# Shaping a nanobody against a restriction enzyme domain

The target is a Saprospirales protein containing a type I restriction enzyme R protein N-terminal domain: MEINIDLLRYKDQLRVKRQADKRLIFDRIRKKWLVLQPEEMVRQLILEYLLQERGYNSNRISMERGLKVNTLDRRFDLLVYDKEVKPYLLIECKAPQVKISQAVFEQVSWYNSSLQVPYLMVTNGRENYCCWMDYEAKSYRFLDAVPDPG

The starting binder is a nanobody: QVQLQESGGGLVQPGGSLRLSCAASGDVPSFVLMGWYRQAPGHQRELVAVKFSGGSAEYTESVKGRFTISRDNARKMVYLQMNSLKPEDTAVYYCNAFVIRSRSEHGQFDDYWGQGTQVTVSS

Here is the predicted structure of the unmutated complex.
């Protein structure tokens, strides 16, 4: 089940500038300028969607968090925490030209098997999928909306 | 249900090579993540390598450059080529399948494990 989100609605919330021959975008969570690449645009638009439309708290969001998963170093695009500071929603972003496939979902699910974050989202800025993971029942369900803040 | 059977373990000298094989049978879906784990006496089971259904692979740092995971989807086989073996590679090696079964907007996920095959690298 795909979630329809008009992410371009939030483009006016982004801070973009030119420096030399590069375009930069500001990350308000990490408070730094990043090279503007297609995947980074997707990450920043999803962030604004969570803050502006879904009522998420910026203090509970980590951008490009590095973690160890099964002894592998893995960086997750967005990791959102609930009010008890537990991982709540994990989001992986792809560049717009990357199709969101079953293989992408399987890979994200495998990385999450040790983290057990209850909500997973995968997006390329055009296709958006979110699911709830039930680790007791070993089951999952695709959602028709991004979950409310925990 | 998925059954996994490992083979190819044995005794080898340091610097030698072994090729582990894992045959998958039963209700094996087309999209399955296959991997190798190992467990030495007194240690927890640890990841060695995983092969994603999209074709990419990940390796734990201690085996990078020495081990190669591959798979043959037609034969439902996954392999681990182990080169430049060291005494610290001595362990029981387990094949793993992480399976996702979809039904429209929901599904199931589970792990399946083989019985293990012993690899011993004698110093």
């Amino acid at each position: 089940m795909e979630i329809n989100i008009d992410l371009l609605r939030y483009k006016d919330q982004l801070r973009v500038k030119r420096q030399a021959d590069k375009r930069l975008i500001f990350d308000r969570i990490r408070k730094k300028w990043l090279v503007l690449q297609p995947e980074e645009m997707v990450r920043q638009l999803i962030l604004e969607y969570l803050l502006q439309e879904r009522g998420y708290n910026s203090n509970r969001i980590s951008m490009e968090r590095g973690l160890k998963v099964n002894t592998l170093d893995r960086r997750f695009d967005l990791l959102v925490y609930d009010k008890e500071v537990k991982p709540y929603l994990l989001i992986e972003c792809k560049a717009p030209q990357v199709k969101i496939s079953q293989a992408v979902f399987e890979q994200v699910s495998w990385y999450n098997s040790s983290l057990q974050v209850p909500y997973l989202m995968v997006t390329n800025g055009r296709e958006n999928y979110c699911c709830w993971m039930d680790y007791e029942a070993k089951s999952y369900r695709f959602l028709d909306a991004v979950p409310d803040p925990g | 249900q998925v059954q996994l059977q490992e083979s190819g373990g044995g005794l080898v000298q340091p610097g030698g090579s072994l090729r582990l094989s894992c045959a998958a049978s039963g209700d094996v879906p087309s999209f399955v993540l296959m991997g190798w784990y190992r467990q030495a006496p007194g240690h927890q089971r640890e990841l060695v390598a995983v092969k994603f259904s999209g074709g990419s692979a990940e390796y734990t740092e201690s085996v990078k450059g020495r081990f190669t995971i591959s798979r043959d989807n037609a034969r439902k086989m996954v392999y681990l080529q182990m080169n430049s073996l060291k005494p610290e590679d001595t362990a029981v090696y387990y094949c793993n399948a992480f399976v996702i079964r979809s039904r429209s907007e929901h599904g199931q996920f589970d792990d399946y494990w083989g019985q293990g095959t012993q690899v011993t690298v004698s110093s």

The site spans three parts of the target. A helix presenting Q102, F105, E106, W110 and Y111 meets all three of the binder's CDR loops. Target residues N70 to L72 meet the framework and CDR2. A target strand, K138 to F142, pairs with the backbone of CDR3, with target M133 and Y135 alongside.

The structures and the effects of mutations are all inferred from computational prediction, not measured. Numbering is sequential along each chain and follows no antibody scheme. Mutations are always in the binder, and each trial is compared with the working design, the best so far.

## Trial 1: S102Y, G107E, F109Q

Together, S102Y, G107E and F109Q are predicted to weaken binding greatly and are discarded. In the starting binder, S102 hydrogen-bonds to target Q102 and Y140, G107 and F109 pair with the target strand, and the F109 ring lies against target M133 and Y135. The variant cannot be placed reliably, so it is unclear which change matters.

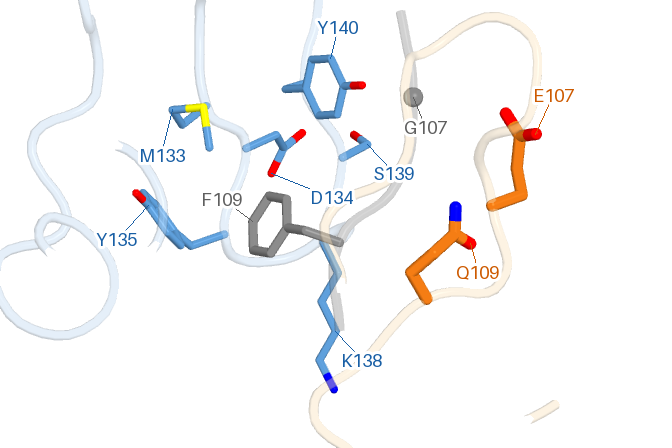
F109Q and G107E overlaid on the earlier pose near target M133, Y135 and Y140, with old side chains gray, new ones orange and target residues blue. Dashes in these pictures mark polar contacts in a single prediction; the description keeps to bonds found in a majority of the models.

## Trial 2: V50M, E58V, F109E

The variant with V50M, E58V and F109E ranks far lower, leaving the starting design in place. Binder M50 still touches target W110, but valine at 58 cannot hydrogen-bond to target Y111. Glutamate at 109 only grazes target K138, and CDR3 loses its backbone bonds to target K138 and F142. A carboxylate probably suits the phenyl ring's largely nonpolar seat poorly.

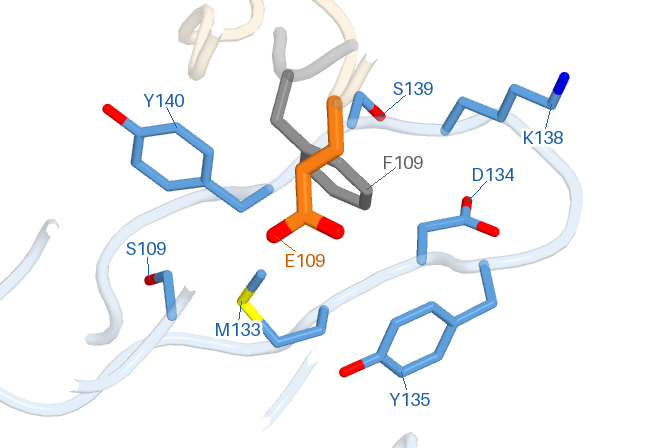
F109E beside target M133, Y135 and K138.

## Trial 3: S102P, H106R, Q108T

With S102P, H106R and Q108T, predicted affinity is higher, and all three enter the working design. The contacts do not explain the gain. Proline gives up the hydrogen bonds to target Q102 and Y140, threonine only brushes the strand, and arginine rests against target R141 despite their like charges. Proline might help by stiffening the loop.

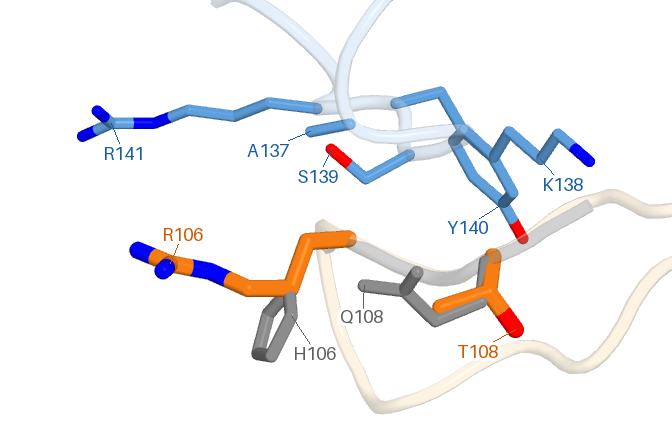
Q108T and H106R along target K138 to R141.

## Trial 4: Y59L, I100K, G107M

Y59L, I100K and G107M make the modelled interaction much weaker and are not kept. Binder position 59 stays peripheral. Lysine at 100 forms a salt bridge with target E106 but loses isoleucine's packing against target F105 and Y140, possibly a poor exchange. Methionine at 107 retains the backbone bond to target Y140 and adds packing there, yet the added contact does not rescue the variant.

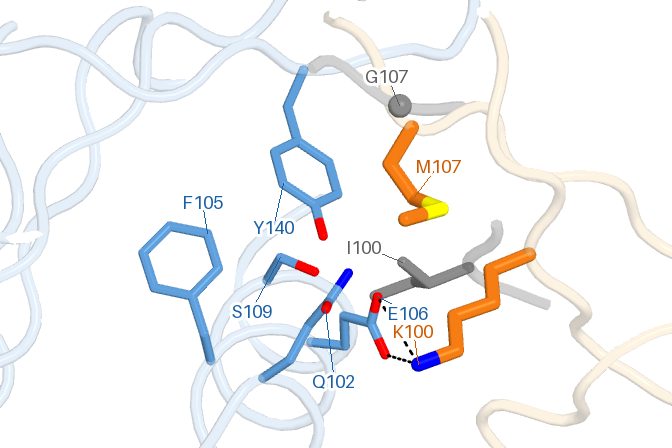
I100K and G107M near target F105, E106 and Y140.

## Trial 5: S53A, T108L, F109L

Combining S53A, T108L and F109L is predicted to diminish binding sharply, so the working design stands. Alanine removes a hydrogen bond to target E106, while binder position 108 remains marginal. Leucine at 109 reaches the same neighbours as phenylalanine, but binder E105 loses its backbone bond to target F142, and binder D110 its salt bridge to target K138. The loop may sit less well without the flat ring.

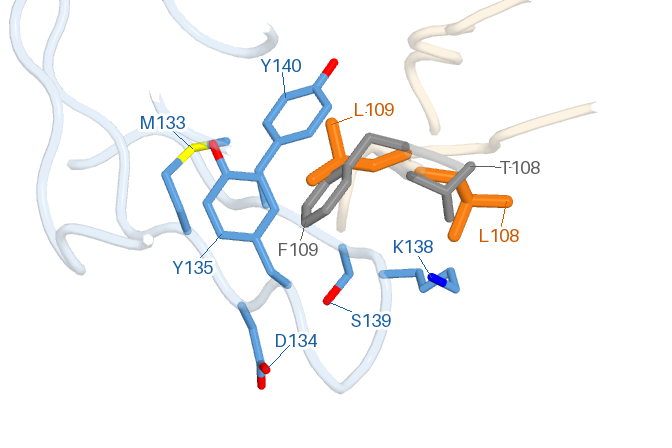
F109L and T108L with target M133, Y135 and K138 to Y140.

## Trial 6: F31V, F98I, P102H

F31V, F98I and P102H leave predicted affinity essentially unchanged and are not adopted. Valine at 31 loses touch with target Q102, and isoleucine at 98 scarcely reaches target W110. Histidine at 102 hydrogen-bonds to target Y140 and lies against target F142. Either gains offset losses, or these two phenylalanines contribute little.

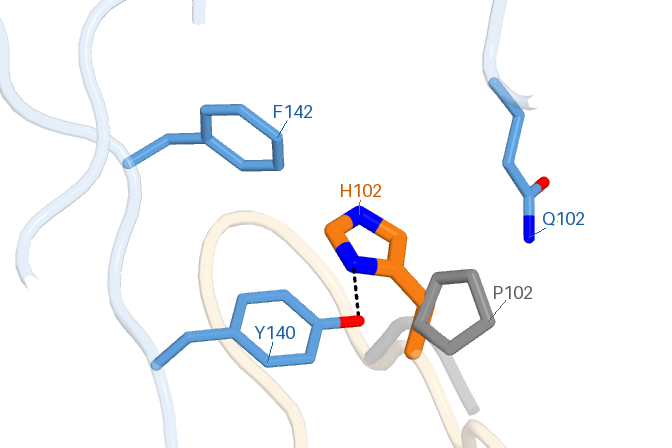
P102H among target Q102, Y140 and F142.

## Trial 7: E58D, Y59Q, I100W

The design carrying E58D, Y59Q and I100W ranks lower and is set aside. Aspartate preserves the hydrogen bond to target Y111, and glutamine stays at the margin. Tryptophan hydrogen-bonds to target S109 but lacks isoleucine's contact with target F105. As with lysine at 100, a polar bond may not repay the lost hydrophobic packing.

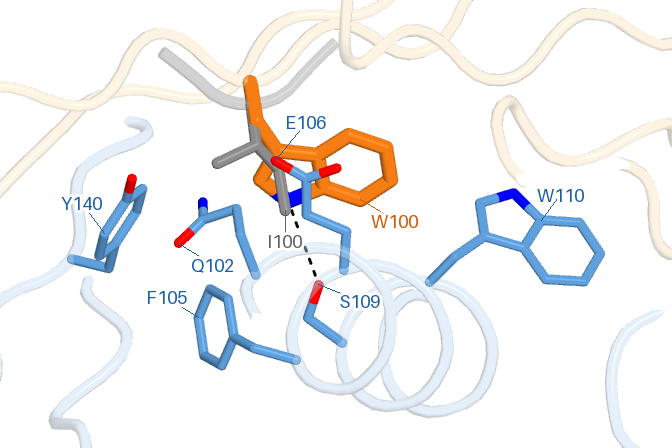
I100W near target F105, E106, S109 and Y140.

## Trial 8: R106F, G107L, F109I

Predicted affinity is much lower with R106F, G107L and F109I, and none is retained. Phenylalanine at 106 still meets target R141, and leucine at 107 adds contact with target F105 and F142. Isoleucine at 109, however, no longer reaches target Y135, and binder E58 loses its bond to target Y111. The backbone bonds at 107 and 109 survive, which suggests that strand pairing alone is insufficient.

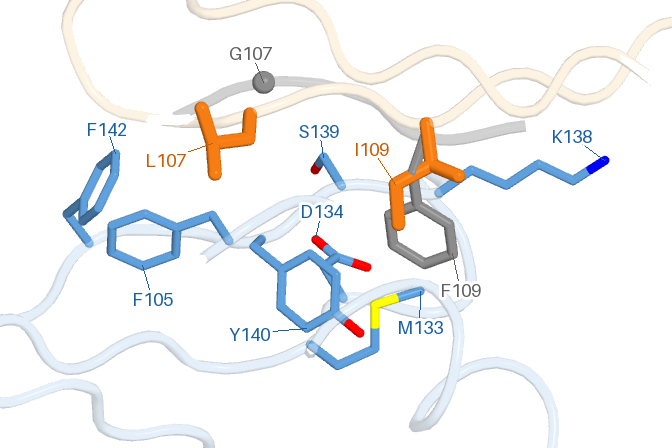
F109I and G107L beside target F105, M133, Y140 and F142.

## Trial 9: L33F, F52L, F98L

L33F, F52L and F98L are predicted to weaken binding substantially and are dropped. All three new side chains touch target W110, but leucine at 52 loses target Q107, which binder F33 now meets, and leucine at 98 loses target S109. Binder S53 also loses its bond to target E106, and binder I100 its contact with target F105. Redistributing aromatic bulk appears to disturb the fit along the helix.

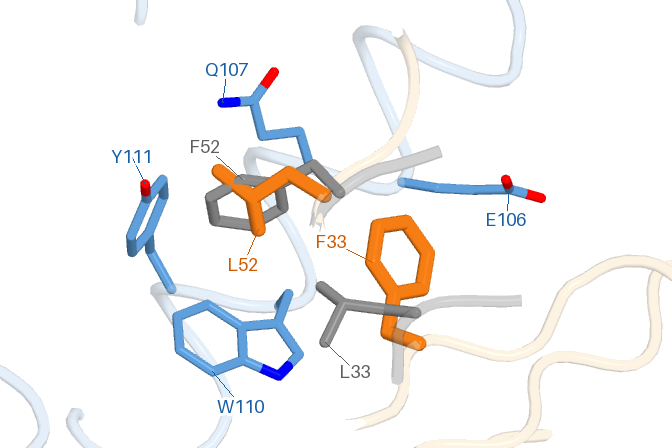
F52L and L33F facing target E106, Q107, W110 and Y111.

## Trial 10: F98P, T108I, F109V

After F98P, T108I and F109V, the modelled interaction gets far weaker, so the working design is unchanged. Proline at 98 and isoleucine at 108 make only glancing contact. Valine keeps the backbone bond to target K138 but seems too short to reach target M133 and Y135, and the salt bridge from binder D110 disappears. Proline could also distort the base of CDR3.

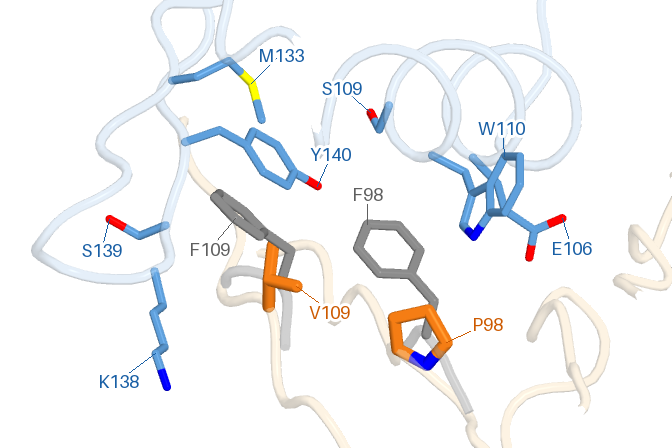
F109V and F98P with target W110, M133, K138 and Y140.

## Trial 11: I100F, R106Y, G107L

The combination of I100F, R106Y and G107L ranks far lower and is rejected. In the working design, these positions contact the target helix and the strand residues Y140 and R141. No dependable pose emerges for the variant, so contacts offer no explanation. Every replacement of binder G107 so far has, however, accompanied a large fall.

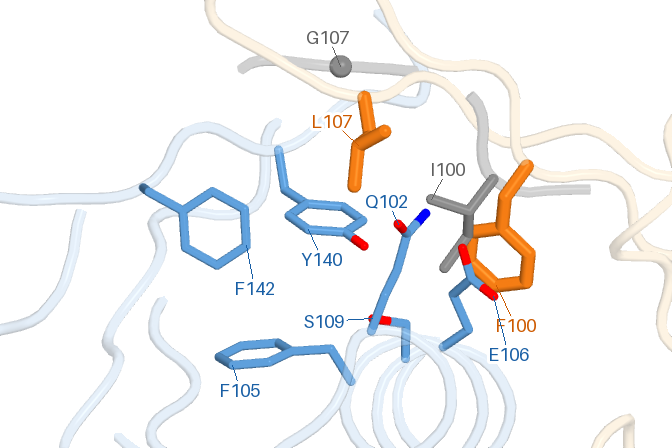
I100F and G107L shown with target F105, E106, Y140 and F142.

## Trial 12: V32S, I100F, E105Y

V32S, I100F and E105Y are predicted to boost binding and are carried forward. Serine hydrogen-bonds to target E106, as valine did through its backbone, though binder L33 and S53 lose their bonds to it. Phenylalanine at 100 keeps contact with target F105 and E106 while exchanging target Y140 for S109. Tyrosine preserves the packing against target M1 and the backbone bond to target F142.

No single mutation can take the credit. Still, I100F is evidently tolerated here, which points to its partners as the likelier cause of the fall in trial 11.

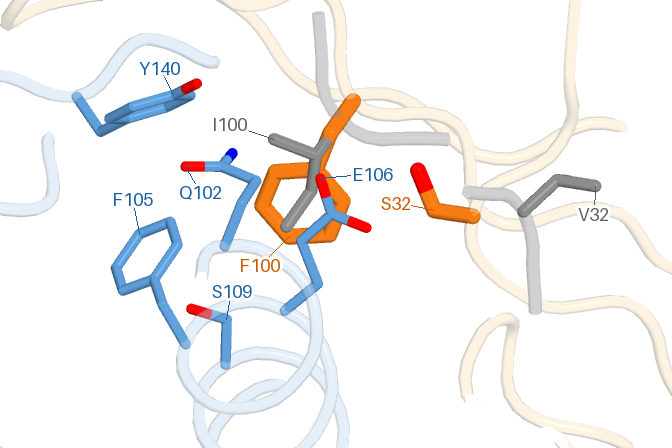
I100F and V32S near target F105, E106 and S109.

## Trial 13: F52G, T108M, F109S

With F52G, T108M and F109S, predicted affinity is far lower, and the mutations are discarded. Binder T108 made little contact, but the rings at 52 and 109 covered target W110 and Y111, and target M133 and Y135, respectively. Stripping both patches is a plausible cause, although the variant's pose is too uncertain to confirm it.

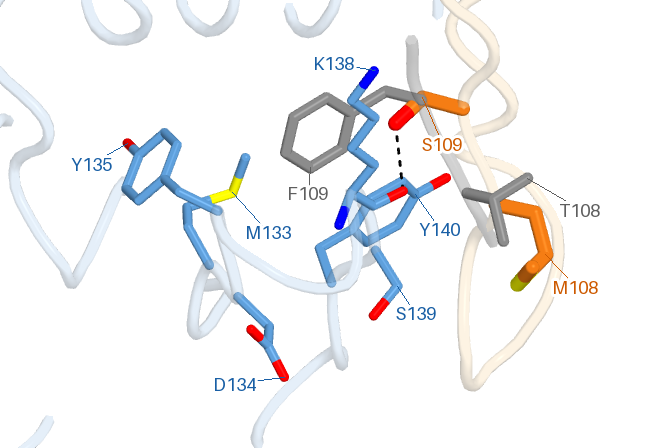
F109S and T108M shown with target M133, Y135 and K138 to Y140.

## Trial 14: L33F, P102K, R106P

The modelled interaction gets weaker with L33F, P102K and R106P, so the working design stays. Phenylalanine maintains contact with target W110 and lysine hydrogen-bonds to target Q102, but proline largely withdraws from target R141. Binder F52 also loses target Y111, and binder F98 loses target W110. As in trial 9, a ring at 33 may displace its neighbours.

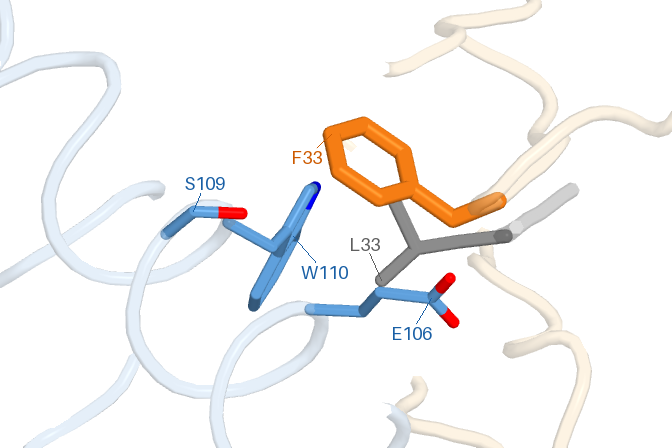
L33F beside target E106, S109 and W110.

## Trial 15: L33I, S53R, F98V

L33I, S53R and F98V are predicted to strengthen binding and join the working design. Isoleucine lies against target E106 as well as W110. Serine at 53 had only skimmed target A103, whereas the long, positive arginine forms a salt bridge with target E106. These gains plausibly outweigh valine's reduced contact with target W110, though the effects cannot be separated.

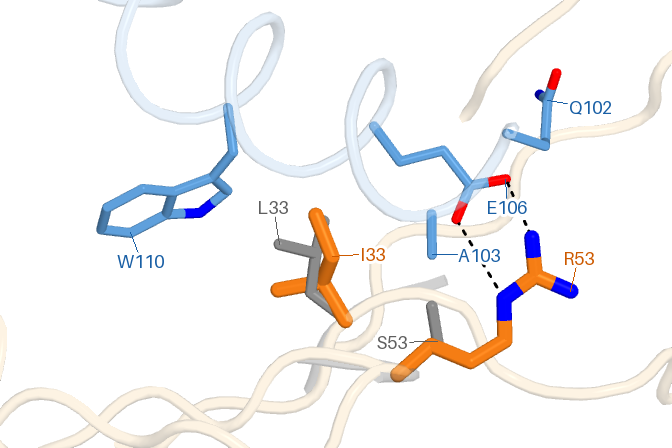
L33I and S53R near target A103, E106 and W110.

## Trial 16: V50Y, G107T, F109W

The variant bearing V50Y, G107T and F109W ranks much lower and is not kept. Each larger side chain adds contact: tyrosine with target L72 and Y111, threonine and tryptophan with target Y140. Meanwhile, binder E58 loses its hold on target L72 and Y111, and binder R53 loses its salt bridge. The extra bulk seems to displace more useful interactions.

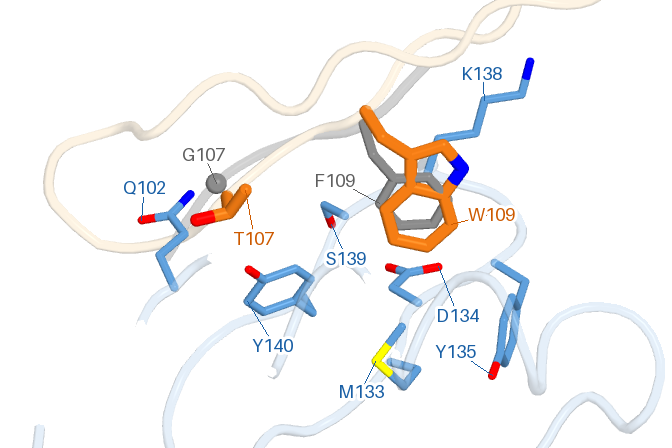
F109W and G107T beside target M133, Y135 and Y140.

## What the target wants from a binder

The best design comes from trial 15 and ranks far higher than the start. It carries V32S, L33I, S53R, F98V, I100F, S102P, E105Y, H106R and Q108T.

Its sequence is: QVQLQESGGGLVQPGGSLRLSCAASGDVPSFSIMGWYRQAPGHQRELVAVKFRGGSAEYTESVKGRFTISRDNARKMVYLQMNSLKPEDTAVYYCNAVVFRPRSYRGTFDDYWGQGTQVTVSS

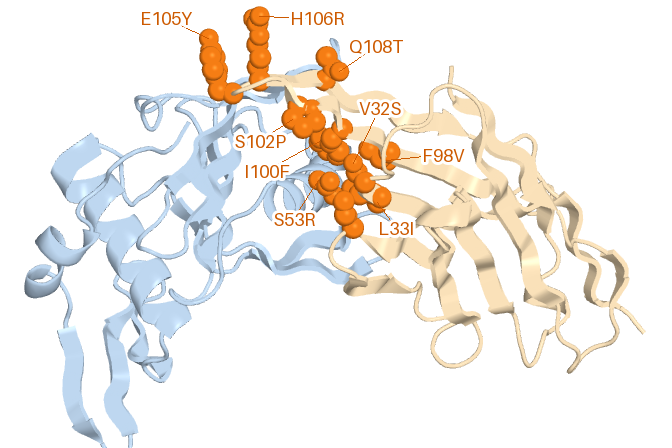
The whole final complex, with the target pale blue, the binder pale orange and side chains that differ from the start as orange spheres.

Because mutations came in groups, preferences at single positions are inferences. Along the target strand, the predictions favor backbone pairing through binder positions 105, 107 and 109, with glycine at 107 and phenylalanine at 109 against target M133 and Y135. Every variant replacing either residue ranks far lower, even when contacts are added. Glycine may allow a close approach or backbone shape that other residues hinder.

On the helix, the predictions favor hydrophobic cover for target W110 from binder I33, L47, V50 and F52, and a nonpolar residue at 100, such as phenylalanine, that reaches target F105. Polar partners complete the modelled interface: binder R53 with target E106, binder E58 with target Y111, and binder T60 with target T71. Binder positions 98, 102 and 108 allow some variation.

The predictions argue against any side chain at 107, replacing the rings at 52 and 109, aromatic bulk at 33 or 50, and lysine or tryptophan at 100.